The binder, an antibody Fv, covered a mixed surface on a bacterial DUF493 domain-containing protein: a largely hydrophobic helical patch, an adjoining loop, the C-terminus and strands bearing charged side chains.

Target: MPEKKARFKETLDECHEWPCPYVFKFIVPSENLQLIKDFFPENESRNKKNTKTGKYTSVTAEVHAYSSKEVMDIYEKVSIVPGIMSL

Starting design: VH: QVQLVQSGAEVKKPGSSVKVSCKASGGKIKKGAISWVRQAPGQGLEWMGWIIAKKGKTNYAQKFQGRVIITADESSNTAYMELNSLKSEDTAVYYCAKNMISPGWQNGELRLYGIVIWGQGTMVTVSS VL: DIVLTQTPLSLPVSLGDQASISCRSSQSLVDDNGSDTLHWYLQKPGQSPKLLIYKAKNRASGVPDRFSGSGSGTDFTLKISRVEAEDLGVYFCSQNLDTETSTFGAGTKLELK

Predicted complex (target, then binder):
Amino acid sequence: MPEKKARFKETLDECHEWPCPYVFKFIVPSENLQLIKDFFPENESRNKKNTKTGKYTSVTAEVHAYSSKEVMDIYEKVSIVPGIMSL
Amino acid sequence: QVQLVQSGAEVKKPGSSVKVSCKASGGKIKKGAISWVRQAPGQGLEWMGWIIAKKGKTNYAQKFQGRVIITADESSNTAYMELNSLKSEDTAVYYCAKNMISPGWQNGELRLYGIVIWGQGTMVTVSS
Amino acid sequence: DIVLTQTPLSLPVSLGDQASISCRSSQSLVDDNGSDTLHWYLQKPGQSPKLLIYKAKNRASGVPDRFSGSGSGTDFTLKISRVEAEDLGVYFCSQNLDTETSTFGAGTKLELK
């Protein structure tokens, strides 16, 4: 899967003029929501309606990103949160 | 910081065409998407279409299909909107505007953010 | 086409008032990723529109915290906690649920009584 991540990073560079705002979106088990907030304290997540049964929370975070590498690093960091889905 | 500077006002006769230019500075036209939006006097905003210059992909609102052509020229860092077969109801201010696009993490599908940068507008008056 | 209905079309206020503007969509604006693809713009007299709120709730850079967006799915609200003179103008909601089309509401004119 390194090729898929490399293509994604290349697409980030094709679509963005760095530095610029980049918006992350995640779906995370509600019990793990605090773990996300540790990555984005200044951008206070916009916790929104739970999906189906309240087991999941949608999180949106905006970052002033300086490169595609920075964006990729954030996706990697958050991937350790149990049950997270990066959108 | 990206700026969009549009060509000057135009007065046109019914049945003719107009081509409005939109030059980017402080950024590249090929980054993101350029939308065209118009506003008739005293009226609201009406989306006409967009171009993703990097891919050459365009999409037009149904109302304008067959009359509008949106193009981009990377070498001049300029987008264009051409509206054909002009009628008096086409009298409006025409805006170019930059959307941000980004791939989705799961499927790579391009997603549009809202419009973050607007040009100053170009008044097009259609009268006989 | 997705229709956005704004209410009210005209909102007379005094400075310092709270203002609330509604945008209702003919269908859900939640995309495949769970984002509400609804945005708010302000157009001051004689100026181009300016982005205020994107994805229903996120303030754009430089937008004062007296502006807030809320709602999800089909019903959205923009609130101004204390109207200032620079807030006067026409407010538009817009949607881009799919990346192929976009629509705008008819606008809400915020004006002095």

Numbering is sequential along each chain; binder residues are marked heavy or light, and all others are the target's. Initially, heavy Pro103 and Trp105 in CDR-H3 lay against the helices around Phe8, heavy Lys31 reached the loop at His16, and the light chain faced the strands. All structures and binding outcomes here were computed, and none was measured in an experiment.

## Variant 1

Leucine in place of both heavy Lys31 and heavy Ser102 was predicted to diminish binding sharply relative to the start. The lysine had hydrogen-bonded to the backbone of Asp13 and His16, which a leucine side chain cannot do. No reliable pose emerged, and neither mutation could be blamed alone.

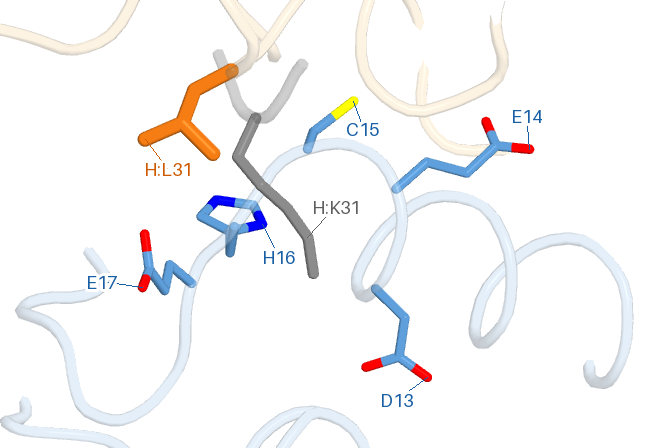
Leucine (orange) in place of heavy Lys31 (gray), beside target Asp13 to Glu17 (blue). In every panel, a dashed line is a polar contact in that particular model; only those that persist from model to model count as bonds in the text.

## Variant 2

With methionine in place of both heavy Gly32 and light Lys57, predicted binding was far weaker. The glycine had grazed Glu14 and Cys15, perhaps leaving no room for a side chain, while the lysine's backbone had bonded to Arg46. The new contacts could not be modelled reliably.

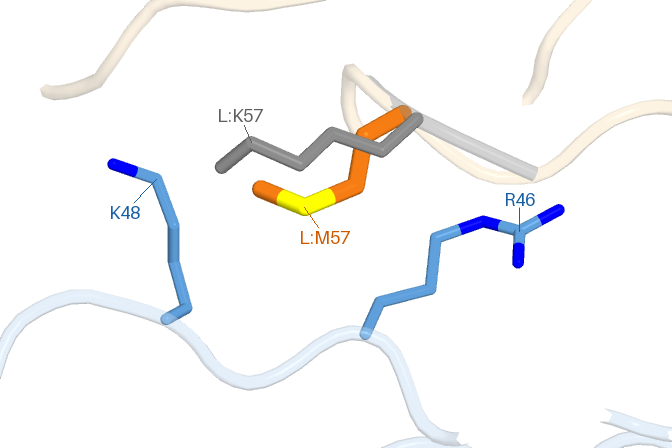
Methionine in place of light Lys57, overlaid on the earlier pose near target Arg46 and Lys48.

## Variant 3

Glycine in place of heavy Tyr113 was expected to give a much weaker binder. The tyrosine had made no consistent target contact, so contacts did not explain the result or the uncertain pose. Its ring may have supported the shape of CDR-H3.

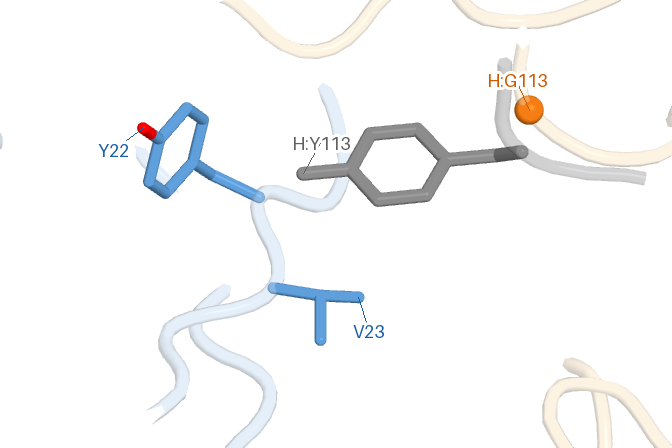
Glycine in place of heavy Tyr113, overlaid on the earlier pose near target Tyr22 and Val23.

## Variant 4

Aspartate in place of heavy Gly27 and arginine in place of heavy Leu110 greatly weakened predicted binding, leaving no dependable pose. The glycine had brushed Glu17, and the leucine Thr11 and Cys15. Aspartate might have repelled the glutamate, or arginine might have suited the helix poorly.

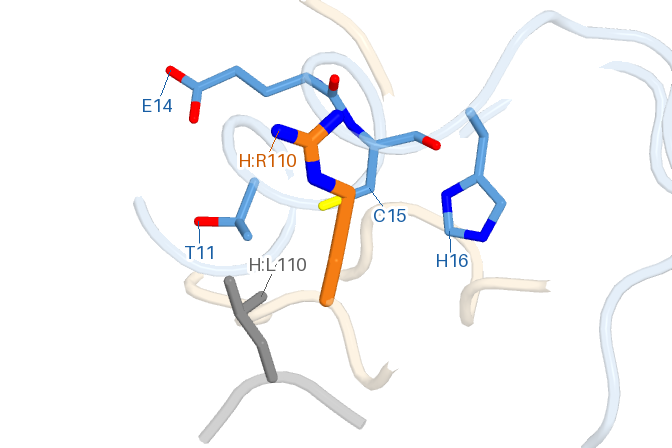
Arginine in place of heavy Leu110, overlaid on the earlier pose near target Thr11, Glu14 and Cys15.

## Variant 5

Proline in place of heavy Ser102 was predicted to diminish binding severely. The serine had lightly touched Leu12, Cys15, His16 and Tyr22. Proline restricts the backbone and removes its amide hydrogen, which may have distorted the loop, though the pose was too uncertain to tell.

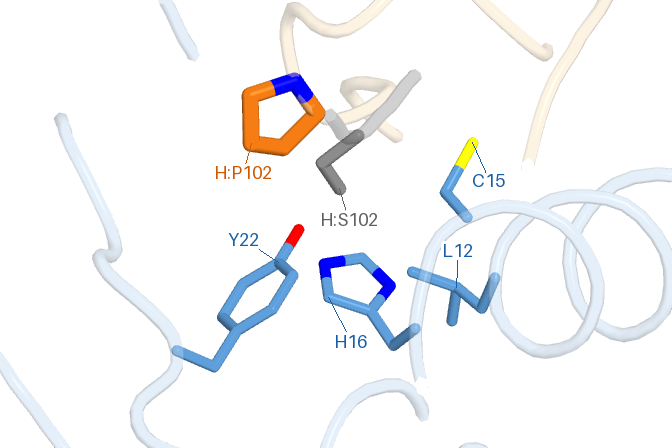
Proline in place of heavy Ser102, with target Leu12, Cys15, His16 and Tyr22.

## Variant 6

Aspartate in place of light Asn33 was predicted to boost binding, and this variant became the running best. Both side chains rested against Leu87. Heavy Ser102 gained a hydrogen bond to His16, while heavy Trp105 lost contact with Leu87 and light Gly34 its bond to Lys25. These exchanges gave no clear explanation, but a negative charge may have suited the nearby Lys25.

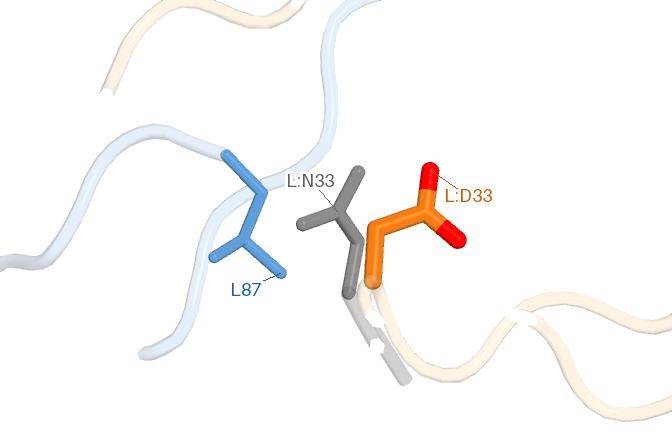
Aspartate in place of light Asn33, beside target Leu87.

## Variant 7

With tryptophan in place of heavy Pro103 and histidine in place of heavy Trp105, predicted binding fell far below the running best. Both original residues had touched Phe8, with Trp105 of the heavy chain also reaching Met72, Tyr75 and Ser86. No trustworthy pose remained; crowding at the first position and lost hydrophobic surface at the second were both plausible.

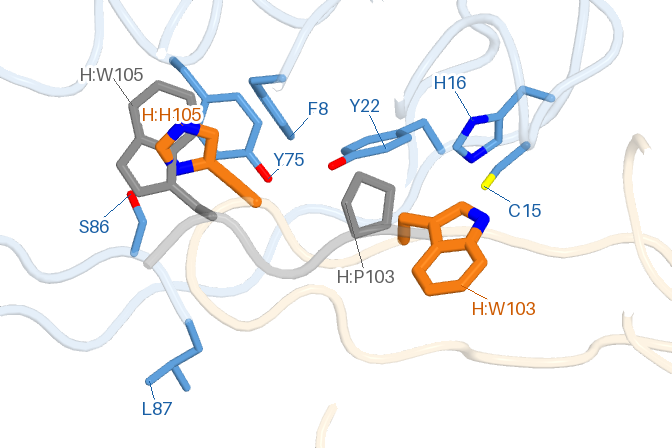
Tryptophan in place of heavy Pro103 and histidine in place of heavy Trp105, near target Phe8, Tyr22 and Tyr75.

## Variant 8

This variant carried glutamate in place of heavy Gly26, leucine in place of heavy Gly32, glutamate in place of light Asp33 and tyrosine in place of light Ser35. Predicted binding was much weaker. Every mutation enlarged a residue near the target, respectively beside Glu17, Cys15, Leu87 and Lys25, suggesting crowding, although the new contacts were unresolved.

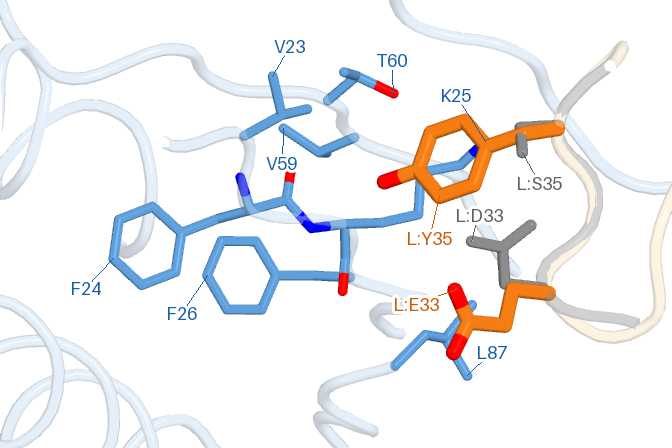
Glutamate in place of light Asp33 and tyrosine in place of light Ser35, overlaid on the earlier pose near target Lys25, Thr60 and Leu87.

## Variant 9

Alanine in place of heavy Lys31 and methionine in place of heavy Pro103 were expected to yield a weaker binder. The pose shifted, and alanine touched His16 and Glu17 without the lysine's hydrogen bonds. Methionine still covered Phe8, Thr11 and Leu12, and its backbone bonded to Tyr22. Losing the lysine may have outweighed that gain.

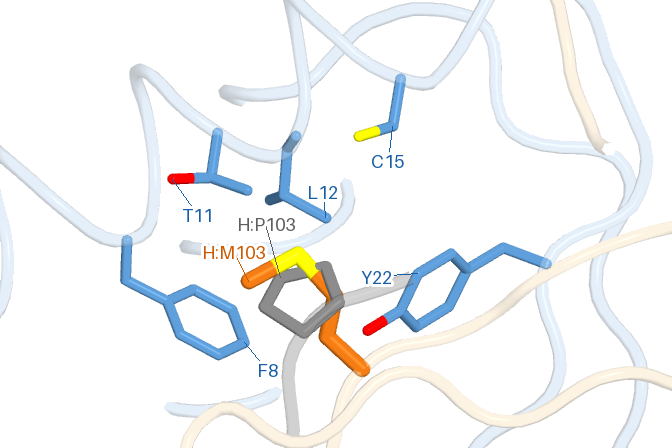
Methionine in place of heavy Pro103, with target Phe8, Thr11, Leu12 and Tyr22.

## Variant 10

Arginine in place of both heavy Lys54 and light Asn58, proline in place of heavy Gln106 and threonine in place of heavy Tyr113 were predicted to diminish binding greatly. The binder could not be placed reliably. Proline could not reproduce the glutamine's hydrogen bond to the Ser86 backbone, and removing the tyrosine may again have unsettled the loop.

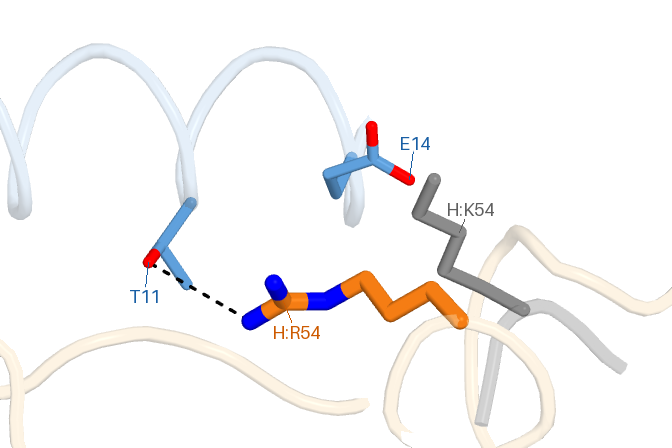
Arginine in place of heavy Lys54, near target Thr11 and Glu14.

## Variant 11

With arginine in place of both heavy Lys31 and heavy Lys54, histidine in place of heavy Gln106 and tyrosine in place of light Asp33, predicted binding was weaker. The arginines formed salt bridges with Glu17 and Glu14, and tyrosine stayed against Leu87. However, hydrogen bonds to the backbone of Asp13, His16 and Ser86 disappeared, and the new salt bridges apparently did not compensate.

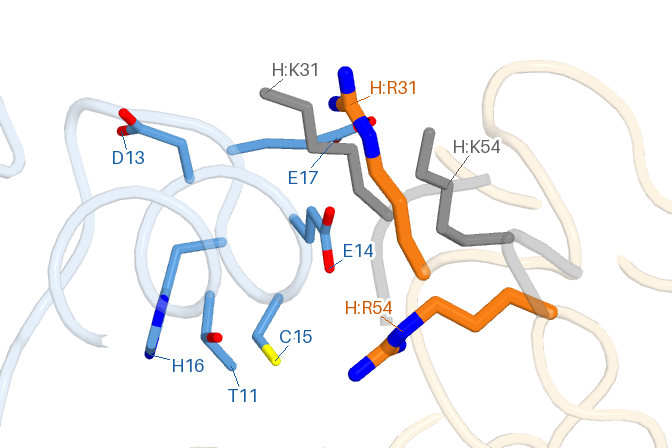
Arginine in place of heavy Lys31 and heavy Lys54, near target Asp13, Glu14, His16 and Glu17.

## Variant 12

Valine in place of heavy Ile101 and leucine in place of heavy Pro103 strengthened predicted binding, and both joined the running best. Whereas isoleucine had touched Cys15, valine lay against His16 and bonded to it through its backbone. Leucine kept the contacts with Phe8, Thr11 and Leu12 and added a backbone hydrogen bond to Tyr22, possibly using the amide hydrogen that proline lacks. Heavy Gly32 also paired its backbone with that of Cys15.

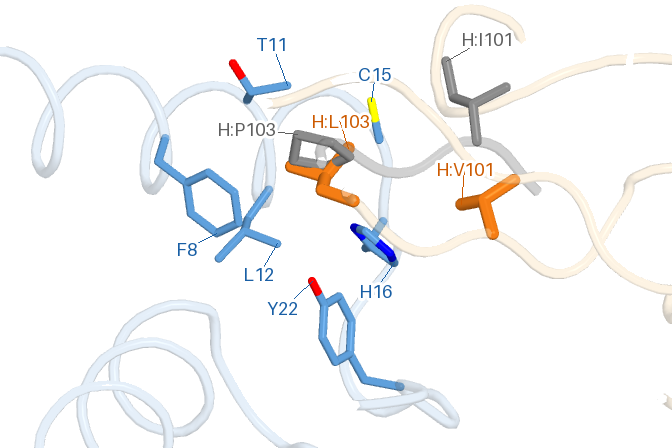
Valine in place of heavy Ile101 and leucine in place of heavy Pro103, with target Phe8, Leu12, His16 and Tyr22.

## Variant 13

The heavy chain received histidine in place of Lys31, arginine in place of Lys54, serine in place of Trp105 and isoleucine in place of Tyr113. The result was expected to be a far weaker binder, with no credible pose. Serine probably could not cover Phe8, Met72 and Tyr75 as tryptophan had. Heavy Lys31's hydrogen bonds and the contact heavy Tyr113 now made with Val23 were also at stake.

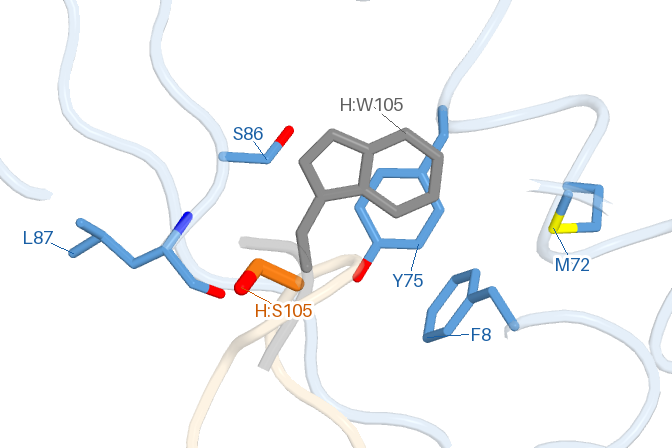
Serine in place of heavy Trp105, with target Phe8, Met72, Tyr75, Ser86 and Leu87.

## Variant 14

Valine in place of heavy Lys54, glutamine in place of heavy Met100, methionine in place of heavy Gly108 and arginine in place of light Asn58 were predicted to boost binding. All four entered the running best.

Methionine lay along Arg7, Phe8 and Thr11, where glycine had hardly reached the helix, and glutamine settled against Pro21. Valine loosened the contact with Glu14, and arginine lost the asparagine's hydrogen bond to Asn47. Elsewhere, light Asp31 gained a salt bridge with Lys25, and light Asp33 a hydrogen bond to Thr60. The added contacts plausibly outweighed the losses, but no mutation was tested alone.

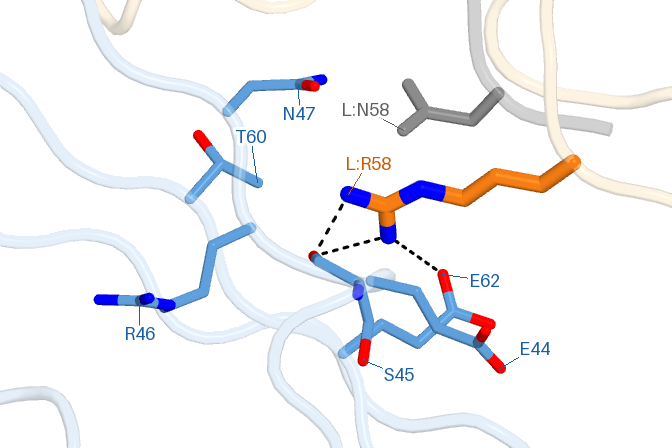
Arginine in place of light Asn58, near target Arg46, Asn47 and Glu62.

## Variant 15

The heavy chain carried serine in place of Lys28, methionine in place of Gln100, isoleucine in place of Leu110 and threonine in place of Tyr113. Predicted binding was far weaker. Serine and isoleucine preserved the contacts with Glu17 and Cys15, but methionine lost Pro21, threonine lost Val23, and heavy Ser102 no longer bonded to the Val23 backbone. Release of this strand seemed the likeliest cause.

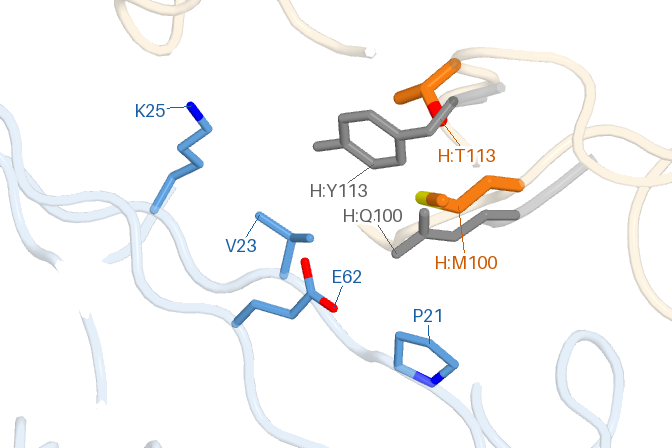
Methionine in place of heavy Gln100 and threonine in place of heavy Tyr113, near target Pro21 and Val23.

## Variant 16

Histidine in place of heavy Val54, leucine in place of heavy Val101, isoleucine in place of light Asp32 and tryptophan in place of light Asp33 were predicted to diminish binding steeply. Histidine reached Glu14, but leucine met Cys15 and lost the valine's bond to His16. Tryptophan rested on Leu87, giving up the aspartate's salt bridge with Lys25 and hydrogen bond to Thr60. The new packing seemingly could not replace these polar interactions.

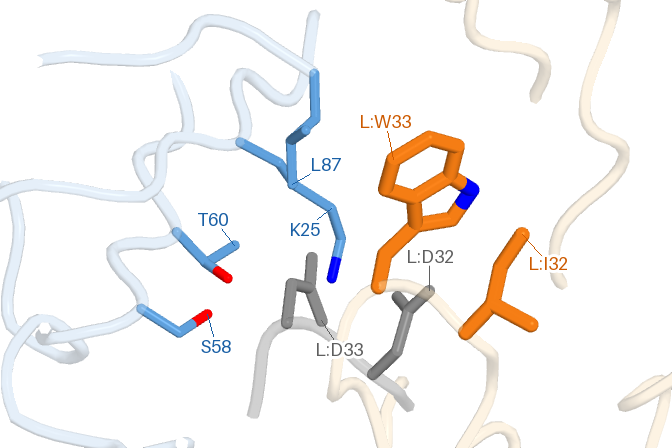
Isoleucine in place of light Asp32 and tryptophan in place of light Asp33, near target Lys25, Thr60 and Leu87.

## The overall best design

Variant 14 was the best overall and was expected to be a far stronger binder than the start. It had acquired heavy Val54, Gln100, Val101, Leu103 and Met108, along with light Asp33 and Arg58.

Final design: VH: QVQLVQSGAEVKKPGSSVKVSCKASGGKIKKGAISWVRQAPGQGLEWMGWIIAVKGKTNYAQKFQGRVIITADESSNTAYMELNSLKSEDTAVYYCAKNQVSLGWQNMELRLYGIVIWGQGTMVTVSS VL: DIVLTQTPLSLPVSLGDQASISCRSSQSLVDDDGSDTLHWYLQKPGQSPKLLIYKAKRRASGVPDRFSGSGSGTDFTLKISRVEAEDLGVYFCSQNLDTETSTFGAGTKLELK

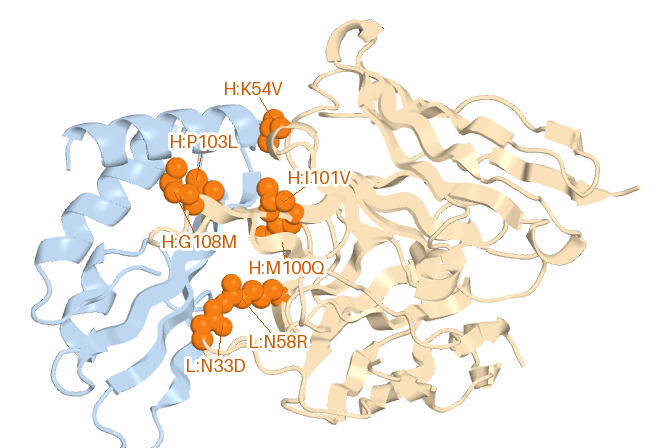
The final complex, with the target pale blue, the binder pale orange and side chains that differ from the start as orange spheres.

## What the predictions favored

On the helical patch around Phe8, the predictions favored hydrophobic CDR-H3 side chains: leucine at heavy 103, tryptophan at heavy 105 and methionine at heavy 108. Beside them, heavy Gln100, Ser102 and Tyr113 held the strand from Pro21 to Val23. Most mutations came in groups, so these individual preferences remained inferences.

Around that core, the favored designs made hydrogen bonds involving backbone atoms: heavy Lys31 to Asp13 and His16, heavy Gly32 to Cys15, the compact heavy Val101 to His16, and heavy Gln106 to Ser86. The light chain complemented the charged strands, with light Asp31 and Asp33 facing target Lys25, and light Tyr54 and Lys55 facing target Glu62.

The predictions disfavored variants that enlarged heavy Gly32, put proline at heavy 102, or replaced heavy Lys31, Trp105 or Tyr113. They also disfavored those with an aromatic residue at light 33, or with surface salt bridges gained at the expense of hydrogen bonds to the target's backbone.